The target is a bacterial O-methyltransferase that takes part in making ubiquinone. The binding site is a largely hydrophobic helical surface edged with charged residues, together with a neighbouring patch of aromatic side chains on strands. The binder is a helical miniprotein of 84 residues.

Target sequence: MNNNIDNTELDKFNNIANEWWDLNGKFKPLHEMNPIRLDFITEQCSGIFGKEILDIGCGGGILSEALAKEGAKVTGLDPALASINIAKEHAYASNLDISYKHLTIEEFANESQKKYDIITCLEMLEHVPDPSSIIKSCAKLIKPNGHIFLSTLNRNMKSYLLAILAAEKIFKIVPNGTHDFKKFLKPSDIMEILDNTKFEEQRIAGILFNPLTYKFSLSNNNVDVNYILHAKFID

Starting binder sequence: ETENEQSVNYILVNVFGEPPEDITDELFSEFLSAYTAVEKRIKEHAAEMGGDPDDVDDEMLAESRALARKLIAILDAHQARRAQ

Backbone model:
């Protein structure tokens, strides 16, 4: 039962799944940003060695593998079968023991008795019809005092323009209509969802590119395009 | 450097992957002019409607989509001239 899935988004990812690990391909920006995301997660959690981590929307496993290389026990979820298959193949070739499942978080929350120290949900909330359902499912799977990490595009003209340009550069298609824009989430939208849970926001930062050094970095002050948010489950 | 200049530089470098040394004043100016014109229209429209410029209506989002196509066309023309 897959009722929190946008099949158009799923098809886009399935069509390019074989490119996940081409470091110079369409997913190059994710590979370049990956150390920044890992550093943010590691810093906010004071280390992740031995932690049980659930990576929601794991795609081809870029973040999941980085977490596992730091000694975390990682489970990755993604509704895109082609992406999960690439993730499994790559983790095996890399001698990484990661549990990948072709499931939504809602399905997993109904099946699993396991709780996690850390849940990551990066760059996927804008792809689902109901982001609140995702966060509520995280609340069922998180340990007391556990951490979640959320990232997505902000909702403004700049972020919308960037999403259109990325779609045309990566997917060779032109988005139609405004429905995708309405799925972008302001930080205040996330805070409203968290207010209905026991998650409390701890930190928010944007990810910036420095064109002089070709390096990505975090900014506590500039979340105009995107943001990564850390919340703690207070129970 | 203005917010719009920062945004145009981000688009050219981060999205289109143009090396900074390949960004001529002409290319940058064309991008900036197109970007600023649309951003101004969105802000003026939101002010007339009493709304948040970040939550633009469907017509202004269509202008943003047209801006994306225009930016692609500007870069394509620039790259064609550079290749000559």
């Amino acid at each position: 039962m897959n009722n929190n899935i946008d099949n158009t988004e799923l098809d886009k990812f399935n069509n390019i799944a074989n490119e996940w690990w081409d470091l110079n391909g369409k997913f190059k920006p994710l590979h370049e940003m990956n150390p920044i995301r890992l550093d943010f997660i590691t810093e906010q959690c004071s280390g992740i060695f031995g932690k049980e981590i659930l990576d929601i929307g794991c795609g081809g496993g870029i973040l999941s593998e980085a977490l596992a290389k730091e000694g975390a026990k990682v489970t990755g979820l993604d509704p895109a079968l082609a992406s999960i298959n690439i993730a499994k193949e790559h983790a095996y070739a890399s001698n990484l023991d990661i549990s990948y499942k072709h499931l939504t978080i809602e399905e997993f929350a109904n099946e699993s008795q396991k709780k996690y120290d850390i849940i990551t949900c990066l760059e996927m909330l804008e792809h689902v019809p109901d982001p609140s359902s995702i966060i509520k499912s995280c609340a069922k799977l998180i340990k007391p005092n556990g951490h979640i990490f959320l990232s997505t595009l902000n909702r403004n003209m700049k972020s919308y323009l960037l999403a259109i340009l990325a779609a045309e550069k990566i997917f060779k298609i032109v988005p139609n209509g405004t429905h995708d824009f309405k799925k972008f989430l302001k930080p205040s939208d996330i805070m409203e969802i968290l207010d209905n849970t026991k998650f409390e926001e701890q930190r928010i930062a944007g990810i910036l590119f420095n064109p002089l050094t070709y390096k990505f970095s975090l900014s506590n002050n500039n979340v105009d395009v995107n943001y990564i948010l850390h919340a703690k489950f207070i129970d | 450097e203005t917010e719009n200049e920062q945004s145009v530089n981000y688009i050219l470098v981060n999205v289109f992957g143009e090396p900074p040394e390949d960004i001529t004043d002409e290319l940058f100016s064309e991008f900036l002019s197109a970007y600023t014109a649309v951003e101004k229209r969105i802000k003026e429209h939101a002010a007339e409607m009493g709304g948040d410029p970040d939550d633009v209506d469907d017509e202004m989002l269509a202008e943003s989509r047209a801006l994306a196509r225009k930016l692609i066309a500007i870069l394509d023309a620039h790259q064609a001239r550079r290749a000559q």

Nothing here is measured: every structure and every effect on binding is predicted. Each round mutates the parent, meaning the best design so far.

The binder's N14, on helix 1, touches target F209, while its E44 has no lasting contact. Is the N14→H, E44→A variant predicted to hold the target as well as the start does?

Yes, just as well, so the start remains the parent. H14 keeps F209 and also reaches target F216, while A44 stays out of the interface. The added aromatic contact brings no evident gain.

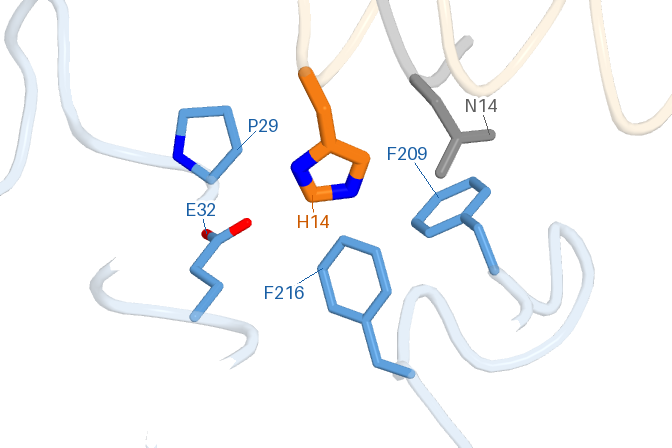
N14→H near target F209 and F216, with the old side chain gray, the new one orange and target residues blue. Dashes in these pictures mark polar contacts in a single prediction; some don't hold up in repeat predictions, and the text doesn't count them.

Binder E3 sits near the like-charged target D224, and binder E39 rests against target M157. Will E3→F with E39→H let the binder engage more strongly in the prediction?

No, less strongly, and both are dropped. The variant cannot be placed on the target with confidence, so no contacts explain the loss, and neither mutation can be singled out.

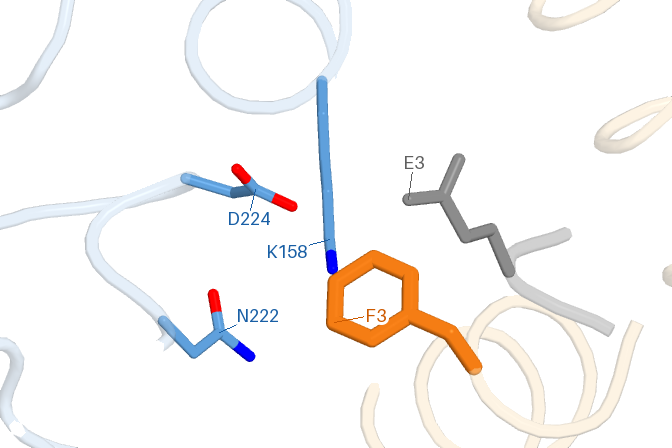
E3→F with target K158, N222 and D224.

On binder helix 3, S64 lies against target Y160. Is the S64→L variant a stronger or weaker predicted binder than the parent?

Stronger, and it becomes the parent. L64 touches target M157 as well as Y160, and binder V56 now meets Y160 too. Leucine probably fills a hydrophobic space that the small, polar serine leaves open. Binder E3 also no longer sits close to target D224.

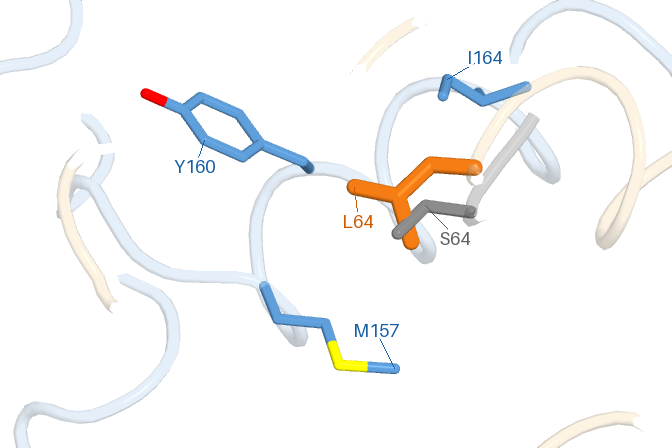
S64→L with target M157, Y160 and I164.

Binder Y10, on helix 1, leans on target L162. Does Y10→F reduce predicted binding?

No, binding holds, though without a gain the parent keeps tyrosine. F10 makes the same contact, which suggests that the ring does the work and the hydroxyl adds little.

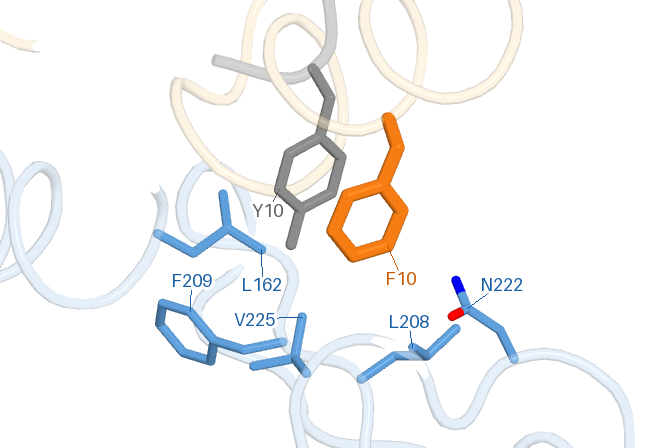
Y10→F with target L162, F209 and V225.

Also on helix 1, S7 only grazes target K158, and N9 has no consistent partner. Is the S7→F, N9→M variant expected to hold on as well as before?

Yes, and even better, so both mutations are carried forward. F7 lies against target K158, L162 and V225, and M9 against F209, P211 and Y214. Elsewhere, binder Q6 meets target P211, binder V15 loses L162, and binder E3 forms a salt bridge with K158 while again nearing D224. Burying more nonpolar surface along helix 1 is the likely benefit, though the credit belongs to the pair.

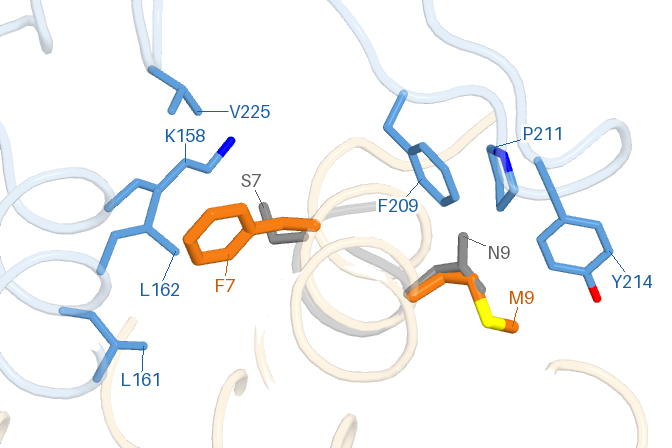
S7→F and N9→M, with the old binder overlaid on the new pose, near target K158, L162, F209, P211 and Y214.

On binder helix 2, Y35 covers target M157 and L161. Will Y35→L make the modelled binder engage more strongly?

No, about as strongly, and Y35 stays. L35 only brushes those two residues. Binder N4 gains a hydrogen bond to target K158, while E3 loses its salt bridge there and binder R65 loses target I164. Close packing by the tyrosine ring appears dispensable.

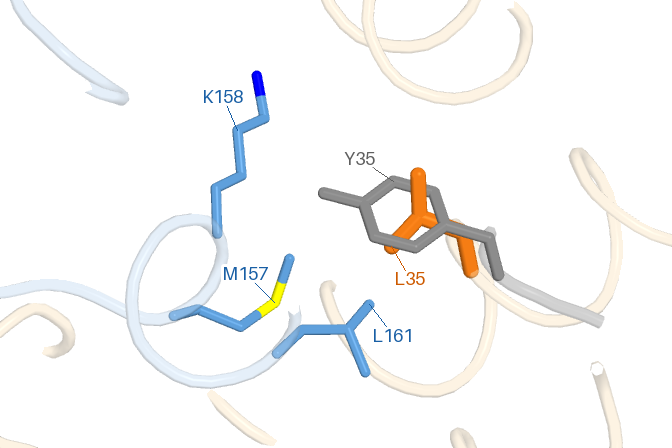
Y35→L with target M157, K158 and L161.

Binder Y35 and E39 both touch target M157, and Y35 also reaches L161. Does Y35→N with E39→K give a stronger or weaker predicted binder?

Neither: it is about on par, and the parent is unchanged. N35 hardly reaches L161, and K39 hardly reaches M157. Binder F7 picks up L161, and the E3 salt bridge is again lost. This stretch of helix 2 seems peripheral, tolerating even a charge reversal.

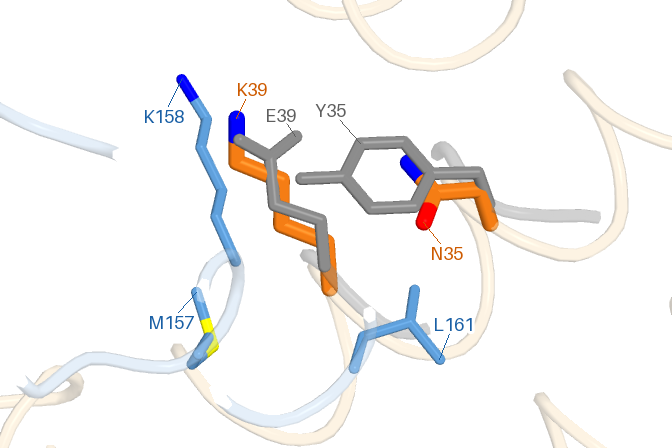
Y35→N and E39→K with target M157, K158 and L161.

L75, on binder helix 3, makes no steady contact with the target. Does L75→F reduce computed binding?

No, it increases it, and F75 joins the parent. The phenylalanine has no steady contact either, so direct packing does not explain the gain. Binder V56 shifts from target Y160 to F181, V15 meets target K169, and D58 gains a hydrogen bond to target T178. The larger side chain may alter how the binder's helices settle together.

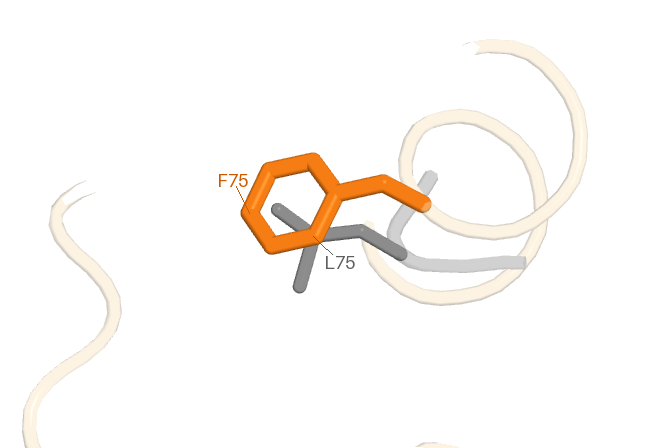
L75→F, with no target residue near enough to draw.

Binder Q6 touches target P211, and A68, on helix 3, sits against target I164 and L165. Is the Q6→W, A68→F variant predicted to keep its hold as well as the parent?

No, it holds on less well and is set aside. W6 adds target N210 and F68 adds E168, but binder D58 loses its packing and hydrogen bond with target T178, and R65 loses its hydrogen bond to target Y160. A rigid ring at 68 may push helix 3 out of position, although W6 could also be responsible.

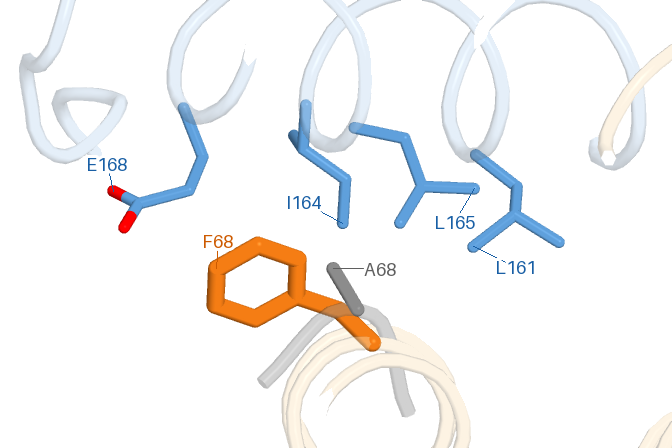
A68→F with target I164, L165 and E168.

V56, in the binder loop before helix 3, contacts target M157 and F181. Will V56→A strengthen the predicted engagement?

No, it is about as strong, and valine is retained. A56 just skims F181, and the contacts of binder V15 with target K169 and binder D58 with target T178 disappear. These contacts apparently contribute little.

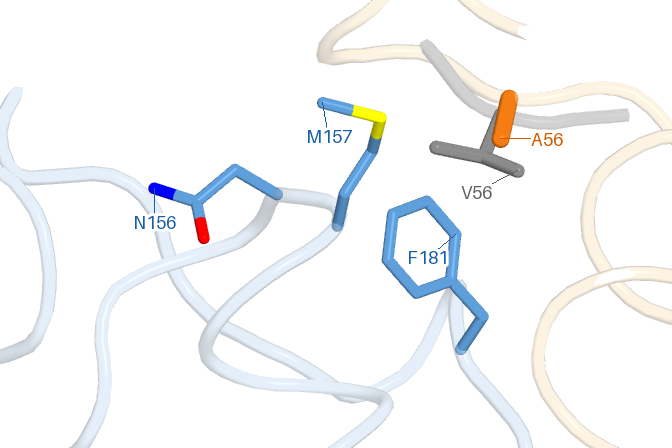
V56→A with target N156, M157 and F181.

In the current parent, F7 rests on target K158 and V225. Is the F7→W variant expected to be a stronger or weaker binder?

Neither, so tryptophan is not adopted. W7 touches the same residues, and binder D58 loses its hydrogen bond to target T178. The larger ring seems to find nothing more to grip.

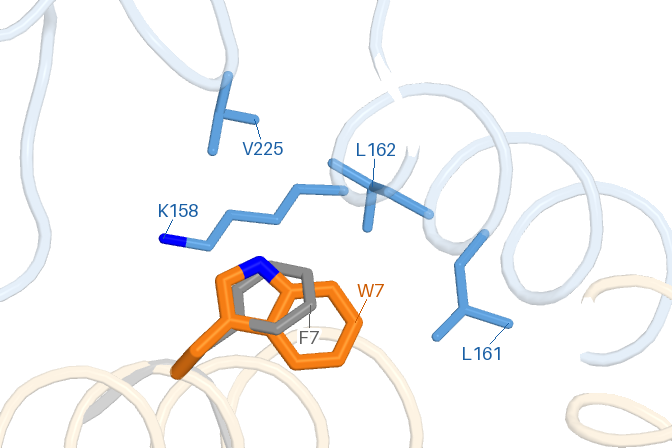
F7→W with target K158, L162 and V225.

E1, at the binder's N-terminus, has no regular partner, while F7 still meets target K158 and V225. Does E1→M with F7→L reduce predicted binding?

No, it increases it, and both pass into the parent. M1 reaches target P211, L7 keeps K158 and trades V225 for L162, and binder I11 also meets L162. The gain may come from the new terminal contact, a closer fit around L162, or both.

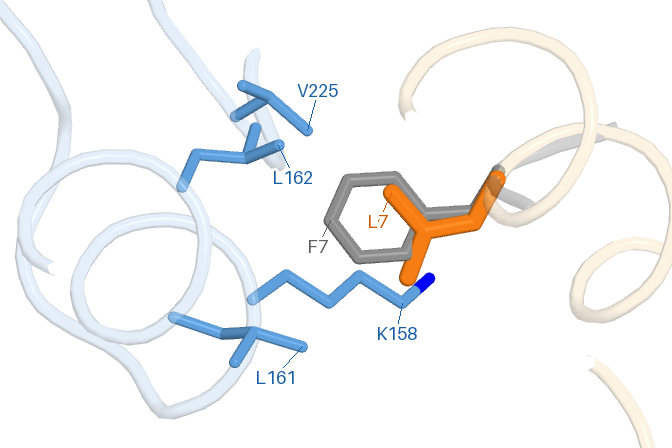
F7→L with target K158, L161, L162 and V225.

Neither T24, in a binder loop, nor F28, on helix 2, stays in touch with the target. Does the modelled T24→D, F28→L variant hold on as well as before?

Yes, just as well, and the parent stands. Neither new residue engages the target, which probably explains the tolerance. Binder R65 loses target I164 at no apparent cost.

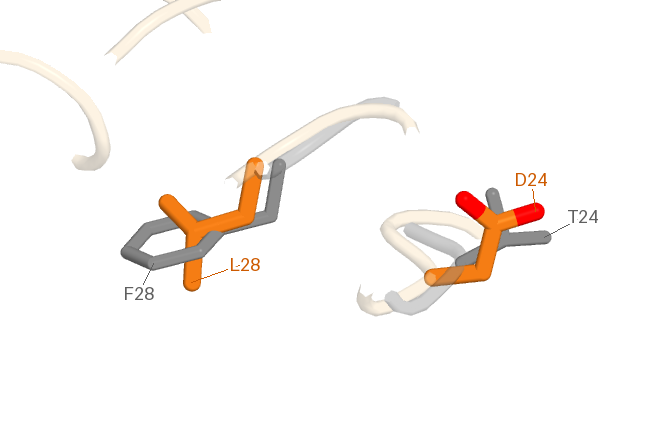
T24→D and F28→L, with no target residue close enough to show.

Binder A68 lies against target I164 and L165. Will A68→R let the binder engage more strongly in the prediction?

No, about as strongly, so alanine remains. R68 keeps both contacts and forms a salt bridge with target E168, while binder Y35 loses target M157 and I72 loses target L165. Those losses, or the cost of stripping water from the charges, may offset the bridge. Size alone is evidently no barrier here, at least for a flexible side chain.

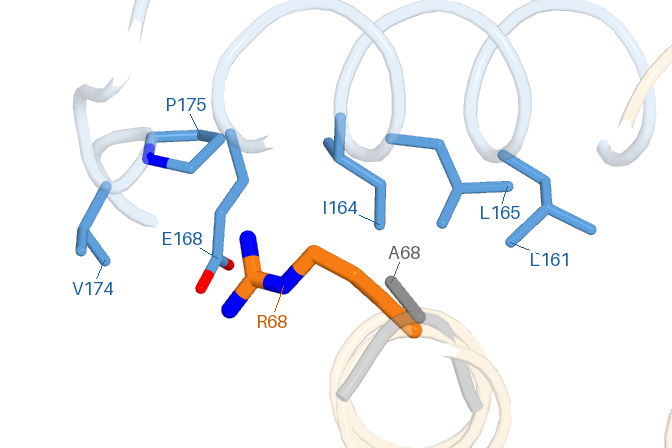
A68→R with target I164, L165 and E168.

Binder E3 forms a salt bridge with target K158 but also lies near the negative D224. Is the E3→K variant a stronger or weaker predicted binder?

Weaker, and glutamate is kept. K3 pairs with D224 in place of K158, and binder R65 loses target I164. Earlier variants lose the K158 bridge without harm, so its absence is an incomplete explanation. Placing a positive charge near K158 may add a penalty.

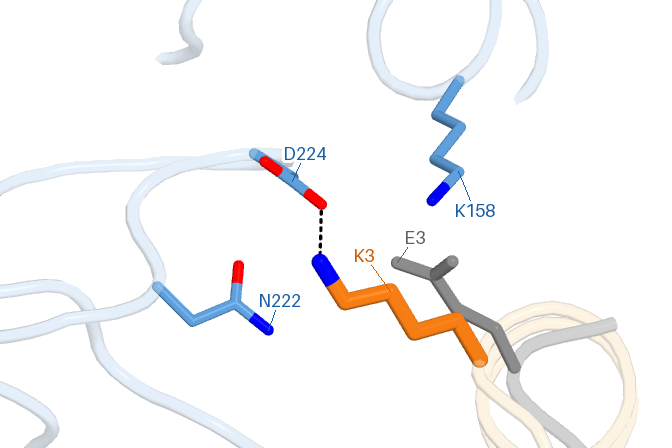
E3→K with target K158, N222 and D224.

P20, in a binder loop, touches target Y214, and D58, on helix 3, touches target T178. Does P20→Y with D58→Y reduce computed binding?

Yes, it reduces it, and neither is kept. Each tyrosine retains its predecessor's partner, and binder Y35 loses target M157, a loss tolerated before. The contacts do not explain the result, though giving up proline's rigidity or aspartate's charge could matter.

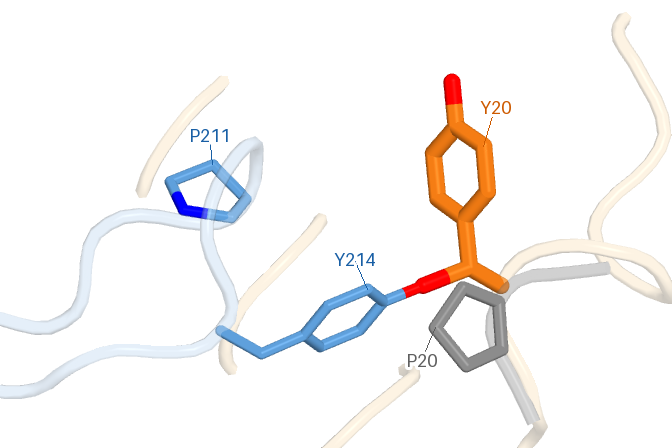
P20→Y with target P211 and Y214.

The best design overall carries E1→M, S7→L, N9→M, S64→L and L75→F. It is predicted to bind far better than the start, and its interface is modelled with confidence.

Its sequence: MTENEQLVMYILVNVFGEPPEDITDELFSEFLSAYTAVEKRIKEHAAEMGGDPDDVDDEMLAELRALARKLIAIFDAHQARRAQ

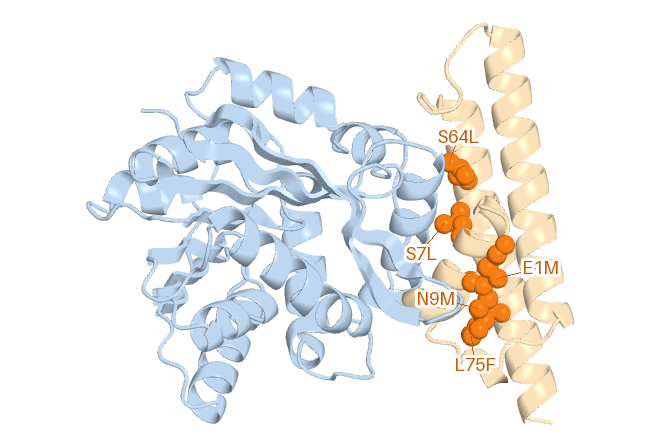
The whole final complex, with the target pale blue, the binder pale orange and the side chains that differ from the start as orange spheres.

What, then, does this target want from a binder? The predictions favor hydrophobic coverage from two helices. On helix 3, leucine at 64 against target M157 and Y160 helps by itself, flanked by binder L61, L67, A68 and I72 along target Y160, L161, I164 and L165. On helix 1, binder L7, Y10 and I11 gather around target L162, while M9, V13 and the terminal M1 cover target F209, P211 and Y214. Nonpolar residues at binder positions 1, 7 and 9 are favored, though their gains come in pairs. Phenylalanine at 75 also helps, apparently indirectly.

The predictions favor keeping glutamate at binder position 3, near target K158, and avoiding lysine there. They also disfavor the combinations F3 with H39, W6 with F68, and Y20 with Y58. Binder positions 35, 39 and 56 can give up contact at little cost, while a larger ring at 7 or a salt bridge from 68 brings no predicted gain.